Reshaping a nanobody against Cx9C motif-containing protein 4

One leucine stands out on the target, the mitochondrial Cx9C motif-containing protein 4 from Sordariomycetes: it sits on a helix, ringed by side chains from the nanobody's CDR1 and CDR2. Every structure and outcome here is computed, so binding is forecast and never measured.

Target sequence: MAPEEDIQAKPPCHPRACAIQDCLTKNSYNEARCQHLIDALYDCCDAFYRKNGDDASTVSCPKPNLLRLKLSQRQKEQARRAQ

Starting nanobody: QVQLQESGGGLVQAGSSLRLACAATGSGIIFDVMGWYRQAPGKQRGMVAIISREGFTLYADSVKGRFTISRDNAKNTVYLQMNSLKPEDTATYYCHAERLSLGGFFSDDEEYWGQGTQVTVSS

Modelled complex:
């Protein structure tokens, strides 16, 4: 669950997007090394849409359908690794 | 220039099946998501089914259990198998593909739409 400060940012979730860009730049755009930040962005975006509805938007977040697909995918991948 | 070419639409009787295909040409990019949206006259375009590059899927409730989306990343092609078609499925079906910018500004995402293929289901 993302901190309230992130969804109150302007634009919403912007600090999480910036963190991903910083991580990618420092890691030669190796997304796997930045996955925890990508996950944090998706958590912020989920909170944003839960609070503001699917008709809201922020440049920092994917559209609701794509976000839901990515969250569902993460949940399934995590379940495979769990004992 | 990336182009999405749809095929497989047509006029069929209720209860019939159709298989839509959409090939992305002009780039070797593997899109983060590909899928199908549809629009009937006077209605807004709505999601039908989408599939991630890893094969994870999401379906509209109205088609769940009847439609199956799949993709072939080597051919950069997405498919929609449509079974048990109903007159309510009549619409123009649009292929959609999107590559996400993980740099954090999703307004910069590369998004592509096909020209649409007509599916008409008569009772």
């Amino acid at each position: 669950m993302a901190p309230e400060e992130d969804i109150q940012a302007k634009p919403p979730c912007h600090p999480r997007a910036c963190a991903i860009q910083d991580c990618l730049t420092k890691n030669s755009y190796n997304e796997a090394r930045c996955q925890h930040l990508i996950d944090a962005l998706y958590d912020c975006c989920d909170a944003f849409y839960r609070k503001n509805g699917d008709d809201a938007s922020t440049v920092s977040c994917p559209k609701p359908n794509l976000l839901r697909l990515k969250l569902s995918q993460r949940q399934k991948e995590q379940a495979r690794r769990a004992q | 220039q990336v182009q999405l070419q749809e095929s497989g639409g047509g006029l069929v009787q209720a209860g019939s099946s159709l298989r839509l295909a959409c090939a992305a040409t002009g780039s070797g990019i593997i899109f983060d998501v590909m899928g199908w949206y549809r629009q009937a006259p006077g209605k807004q375009r709505g999601m039908v089914a989408i599939i991630s590059r890893e094969g994870f899927t999401l379906y509209a409730d109205s088609v769940k259990g009847r439609f199956t989306i799949s993709r072939d990343n080597a051919k950069n092609t997405v498919y929609l198998q449509m079974n048990s078609l109903k007159p309510e499925d009549t619409a123009t079906y649009y292929c959609h593909a999107e590559r996400l910018s993980l740099g954090g500004f999703f307004s910069d995402d590369e998004e592509y739409w096909g020209q649409g293929t007509q599916v008409t289901v008569s009772s």

Numbering runs sequentially along each chain. That leucine is target L69. Binder CDR2 follows its helix from N65 to E77, while CDR3 reaches the target's V59–K63 loop and neighboring helices. Substitutions are always in the binder, and each trial builds on, and is compared with, the working design, the best so far.

What does V33A/F56K/G103Y/F106I do? Predicted affinity stays about level. K56 shifts from target K76 and E77 toward L69 and S72, A33 recedes, and I106 keeps only V59, without its backbone hydrogen bond. Y103 reaches target L24 and Y29, and binder D32 pairs with K70, perhaps compensating.

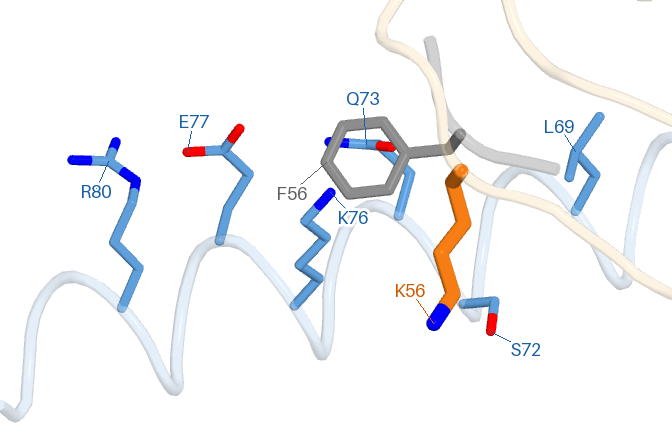
F56K beside target L69, S72, Q73, K76 and E77, with the old side chain gray, the new orange and target residues blue. Each close-up shows one of several predicted models, with close polar atoms joined by dashes; the description keeps to bonds found in a majority of the models.

How does I51G/T57V/L100T fare? It brings a large predicted loss. Previously L100 rested against target L66, while I51 and T57 grazed L69. No reliable arrangement emerges afterward, so the cause is open, though glycine may loosen CDR2.

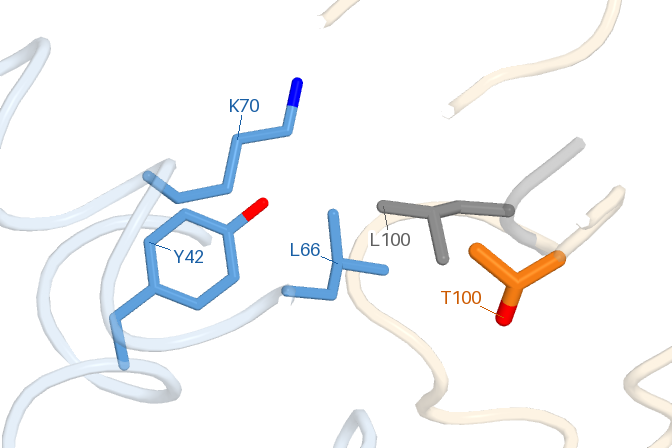
L100T with target Y42, L66 and K70.

And L102F/G103A, in CDR3? The pair is predicted to stabilize the complex and is kept. Where leucine met only target E31, F102 also reaches I20, I38, L41 and Y42. The broad ring plausibly fills this hydrophobic pocket better. A103 makes only faint contact, though its share is not isolated.

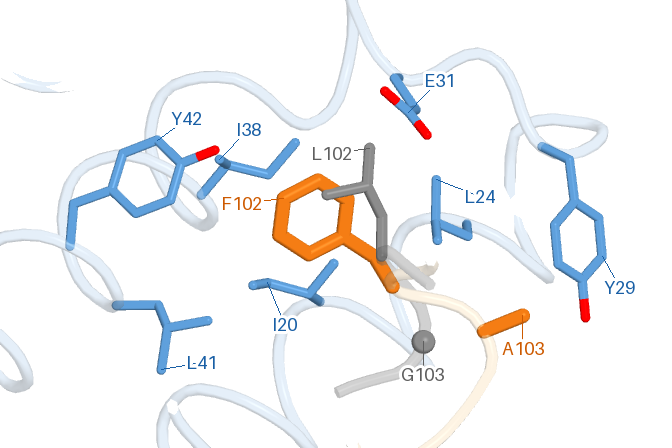
L102F/G103A among target I20, L24, Y29, E31, I38, L41 and Y42.

What follows from F56N/G104R? The design ranks worse. Phenylalanine covered target Q73, K76 and E77; asparagine meets only Q73, forming a hydrogen bond as binder E54 loses its own to that residue. Position 104 merely brushes target Q21, before and after.

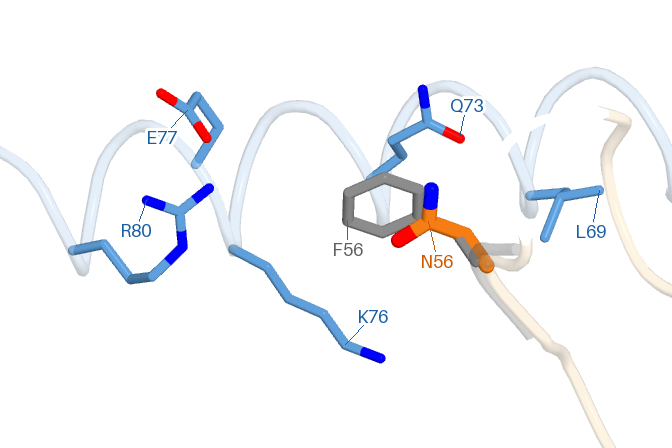
F56N near target Q73, K76 and E77.

Where does I50F/T57I/L100F/A103Y lead? Predicted affinity falls sharply. F100 leaves target L66 for L41 and S60–P62, F50 loses L69, and I57 has no lasting contact. Y103 gains a hydrogen bond to target E31, but binder S52 and E54 lose theirs to Q73, suggesting that the added bulk unseats CDR2.

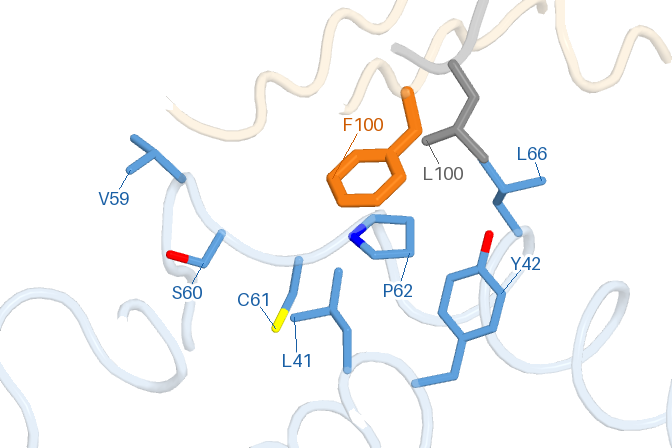
L100F with target L41, S60, C61, P62 and L66.

What about I50M/F105Y/S107Y? The result is a predicted loss. M50 adds target L66, Y105 trades H14 and V59 for C18 and Q21, and Y107 leaves V59 to hydrogen-bond with Y42. Meanwhile binder F102 loses L41 and Y42, and F106 its backbone bond to V59. The new contacts seem to displace more useful ones.

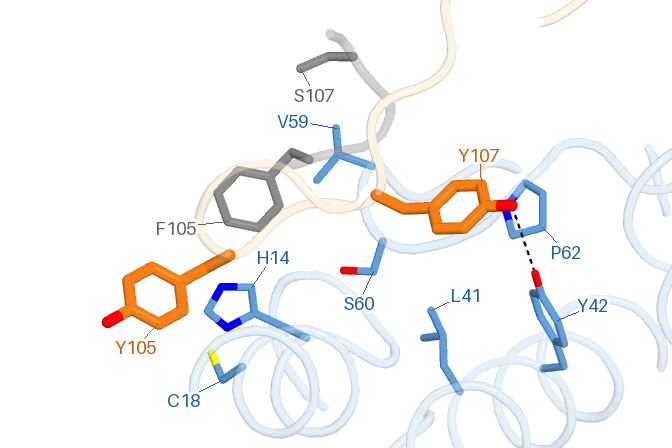
F105Y/S107Y near target H14, C18, L41, Y42 and V59, with the old binder laid onto the new pose.

How does F102L/F105M compare? It ranks far worse. L102 retains target E31 and I38 but loses I20, L41 and Y42, and M105 only skims A17 and V59, where phenylalanine lay against H14 and V59. Aliphatic chains apparently cover less than the rings did.

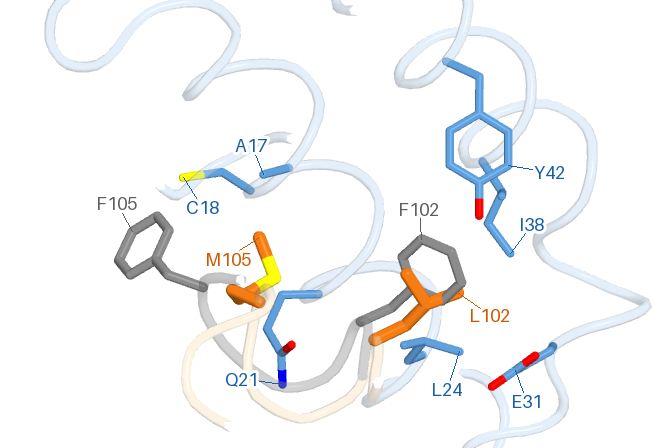
F102L/F105M with target A17, E31, I38 and Y42.

What comes of I50V/L58F/A103S/E111G? A steep predicted loss, with no dependable structure to explain it. I50 and L58 had flanked target L69, and glycine cannot reproduce E111's salt bridge to K63, but no single substitution can be blamed.

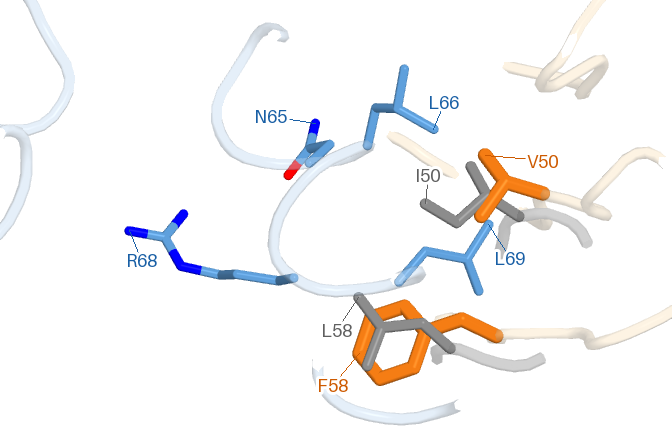
L58F and I50V beside target N65, L66, R68 and L69.

And V33A/T57A/G104R? Predicted affinity rises, and all three carry forward. A33 eases away from target L66 and L69, while positions 57 and 104 stay marginal. Elsewhere, binder D32 forms a salt bridge with K70, E54 settles against Q73 and L100 reaches P62, though F106 loses L41. Smaller side chains may let the loops sit closer.

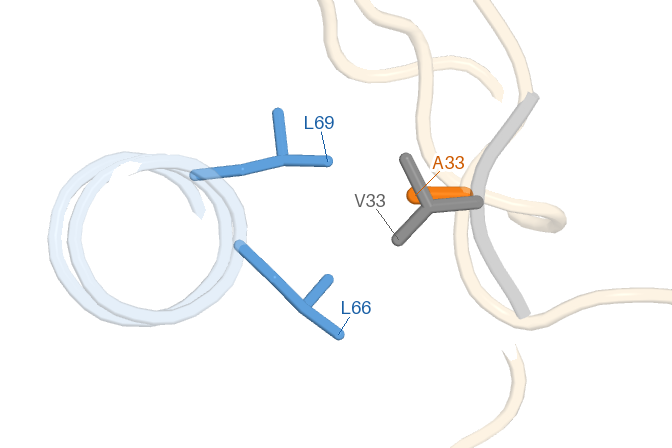
V33A next to target L66 and L69.

What happens with A33I/F102I/F106Y? The set is predicted to destabilize the complex severely. I33 regains target L66 and L69, but I102 scarcely reaches the pocket, and Y106 abandons V59–P62, backbone bond included, for H14. Binder D32 and E54 also lose their polar links. The tyrosine hydroxyl may fit poorly against that loop.

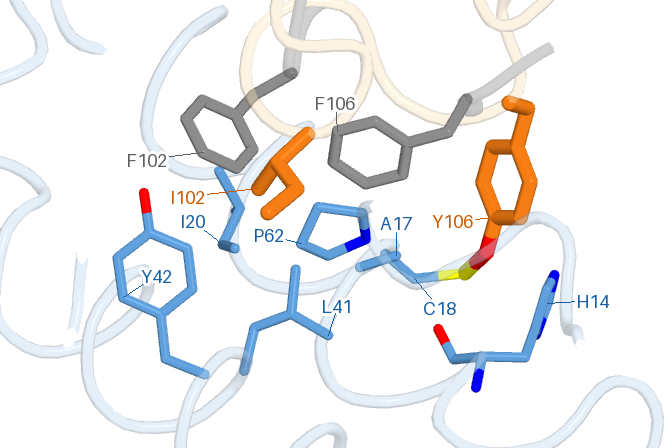
F102I/F106Y with target H14, I20, L41, Y42 and P62.

Where does S52V/F56R/L100P land? Far below the working design, with no trustworthy pose. Valine lacks the hydroxyl S52 offered target Q73, arginine puts positive charge near K76, and proline constrains the backbone where leucine met P62, L66 and K70. Any of these could contribute.

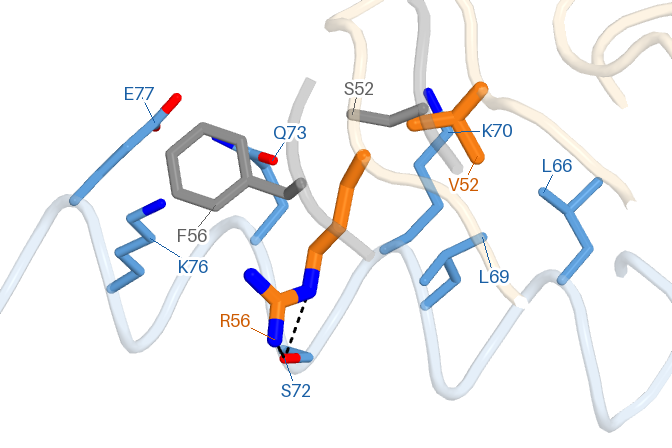
F56R and S52V near target L69, Q73, K76 and E77.

What does S52T/A57V/F102L give? Predicted affinity drops a long way. T52 keeps target L69 but loses the hydrogen bond to Q73, as does binder E54, and V57 remains peripheral. L102 holds only I38 of the pocket. Both CDR2 and CDR3 appear to loosen.

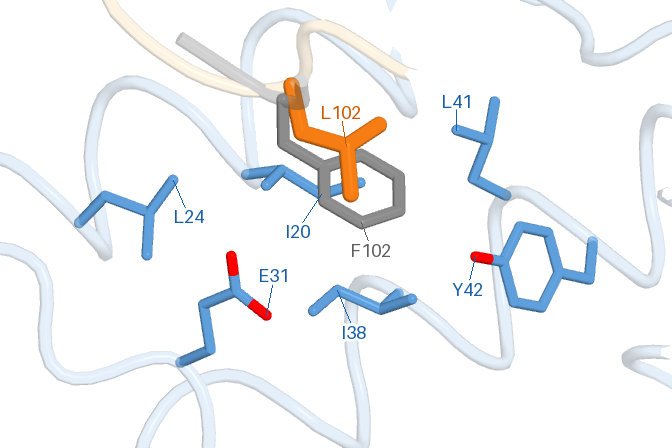
L102 replacing phenylalanine (F102L) among target I20, I38, L41 and Y42.

How about D32L/E54S? This ranks far worse and yields no credible pose. D32 had paired with target K70 and E54 had bonded to Q73, so removing both carboxylates may leave this polar, basic surface poorly matched.

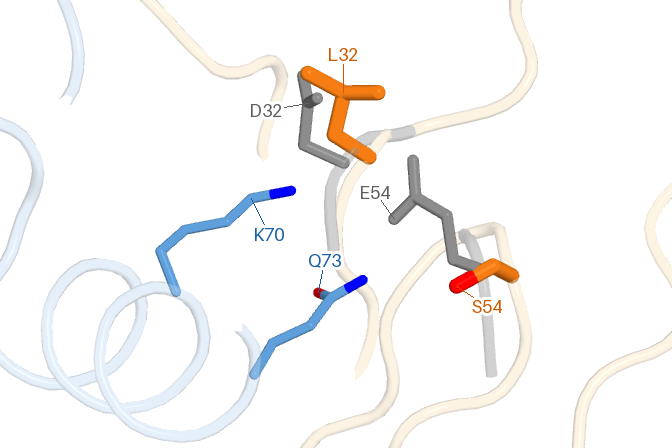
E54S and D32L by target K70 and Q73.

What is the effect of F56I/E98Q? A predicted loss. I56 keeps target Q73 and K76, swapping E77 for S72. Neutral Q98 keeps L66 but loses K63, against which binder E111 also stops packing. Less negative charge near that lysine is one possible cause.

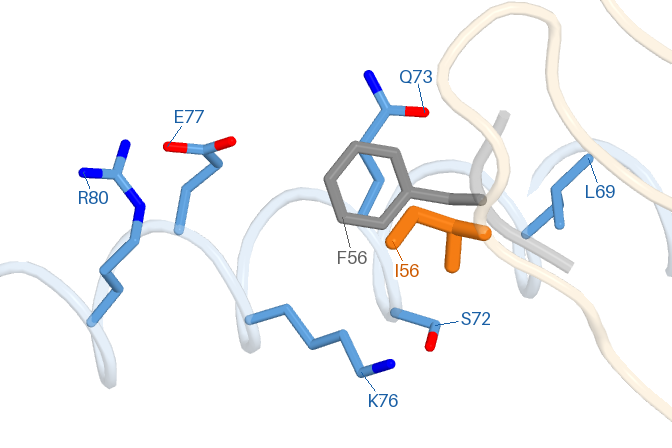
F56I alongside target S72, Q73, K76 and E77.

And F102V/D108E? Predicted affinity falls. V102 touches target I20 and I38 but no longer E31, L41 or Y42. E108 keeps its charge yet loses aspartate's salt bridge to K63, suggesting that length matters too.

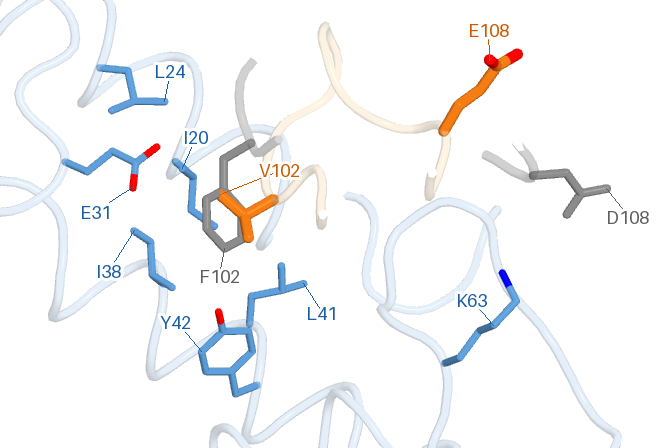
F102V/D108E with target I20, I38, L41, Y42 and K63.

What does I50F/L100Q bring? It is predicted to destabilize the complex. F50 adds target L66 to N65 and L69, but Q100 keeps only P62, giving up L66 and K70. A polar amide probably suits this greasy spot less than leucine does.

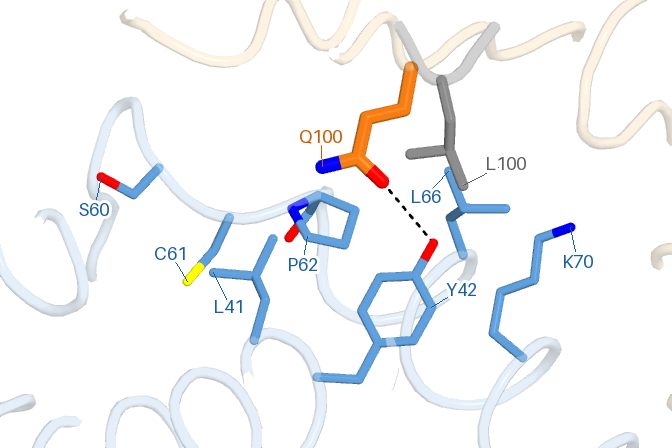
L100Q near target P62, L66 and K70.

How does I29L/F56N/S101N/E110D fare? It gives a predicted gain and is kept. N56 again trades broad coverage for a hydrogen bond to target Q73, but this time binder E54 keeps its bond too. The other three positions have no persistent contact, and D32's salt bridge to K70 disappears, so the contacts do not fully explain the gain. F56N also appeared in a losing set, so context evidently matters.

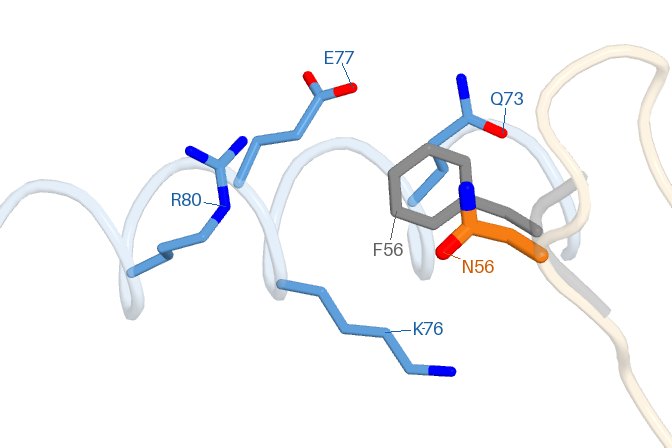
F56N with target Q73, K76 and E77.

The best design overall combines L102F/G103A, V33A/T57A/G104R and I29L/F56N/S101N/E110D. It ranks far better than the start, and its interface is modelled with confidence.

Final nanobody: QVQLQESGGGLVQAGSSLRLACAATGSGLIFDAMGWYRQAPGKQRGMVAIISREGNALYADSVKGRFTISRDNAKNTVYLQMNSLKPEDTATYYCHAERLNFARFFSDDDEYWGQGTQVTVSS

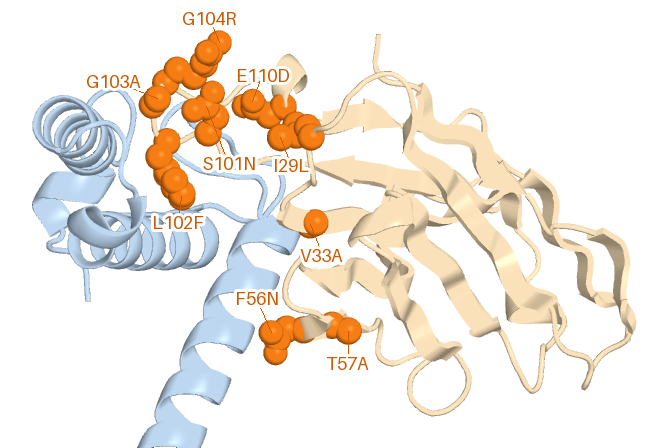
The whole final complex, target pale blue and binder pale orange, with side chains that differ from the start as orange spheres.

What, then, does this target want? The predictions favor phenylalanine at binder position 102, in the pocket of target I20, I38, L41 and Y42. They favor F105 near H14 and V59, and F106 along V59–P62, with its backbone bonded to V59. Aliphatic binder residues I50, L58 and L100 cover target L66 and L69 between them, with alanine sufficing at 33 and 57. Polar S52, E54 and N56 bond to target Q73, while acidic side chains answer the lysines: E54 for K70, and D108 and E111 for K63, with E98 alongside.

The predictions argue against shrinking F102, replacing L100 or I50, and stripping out those acids or the S52 hydroxyl. Since substitutions always came in groups, these are patterns across trials, and no single residue's contribution is established.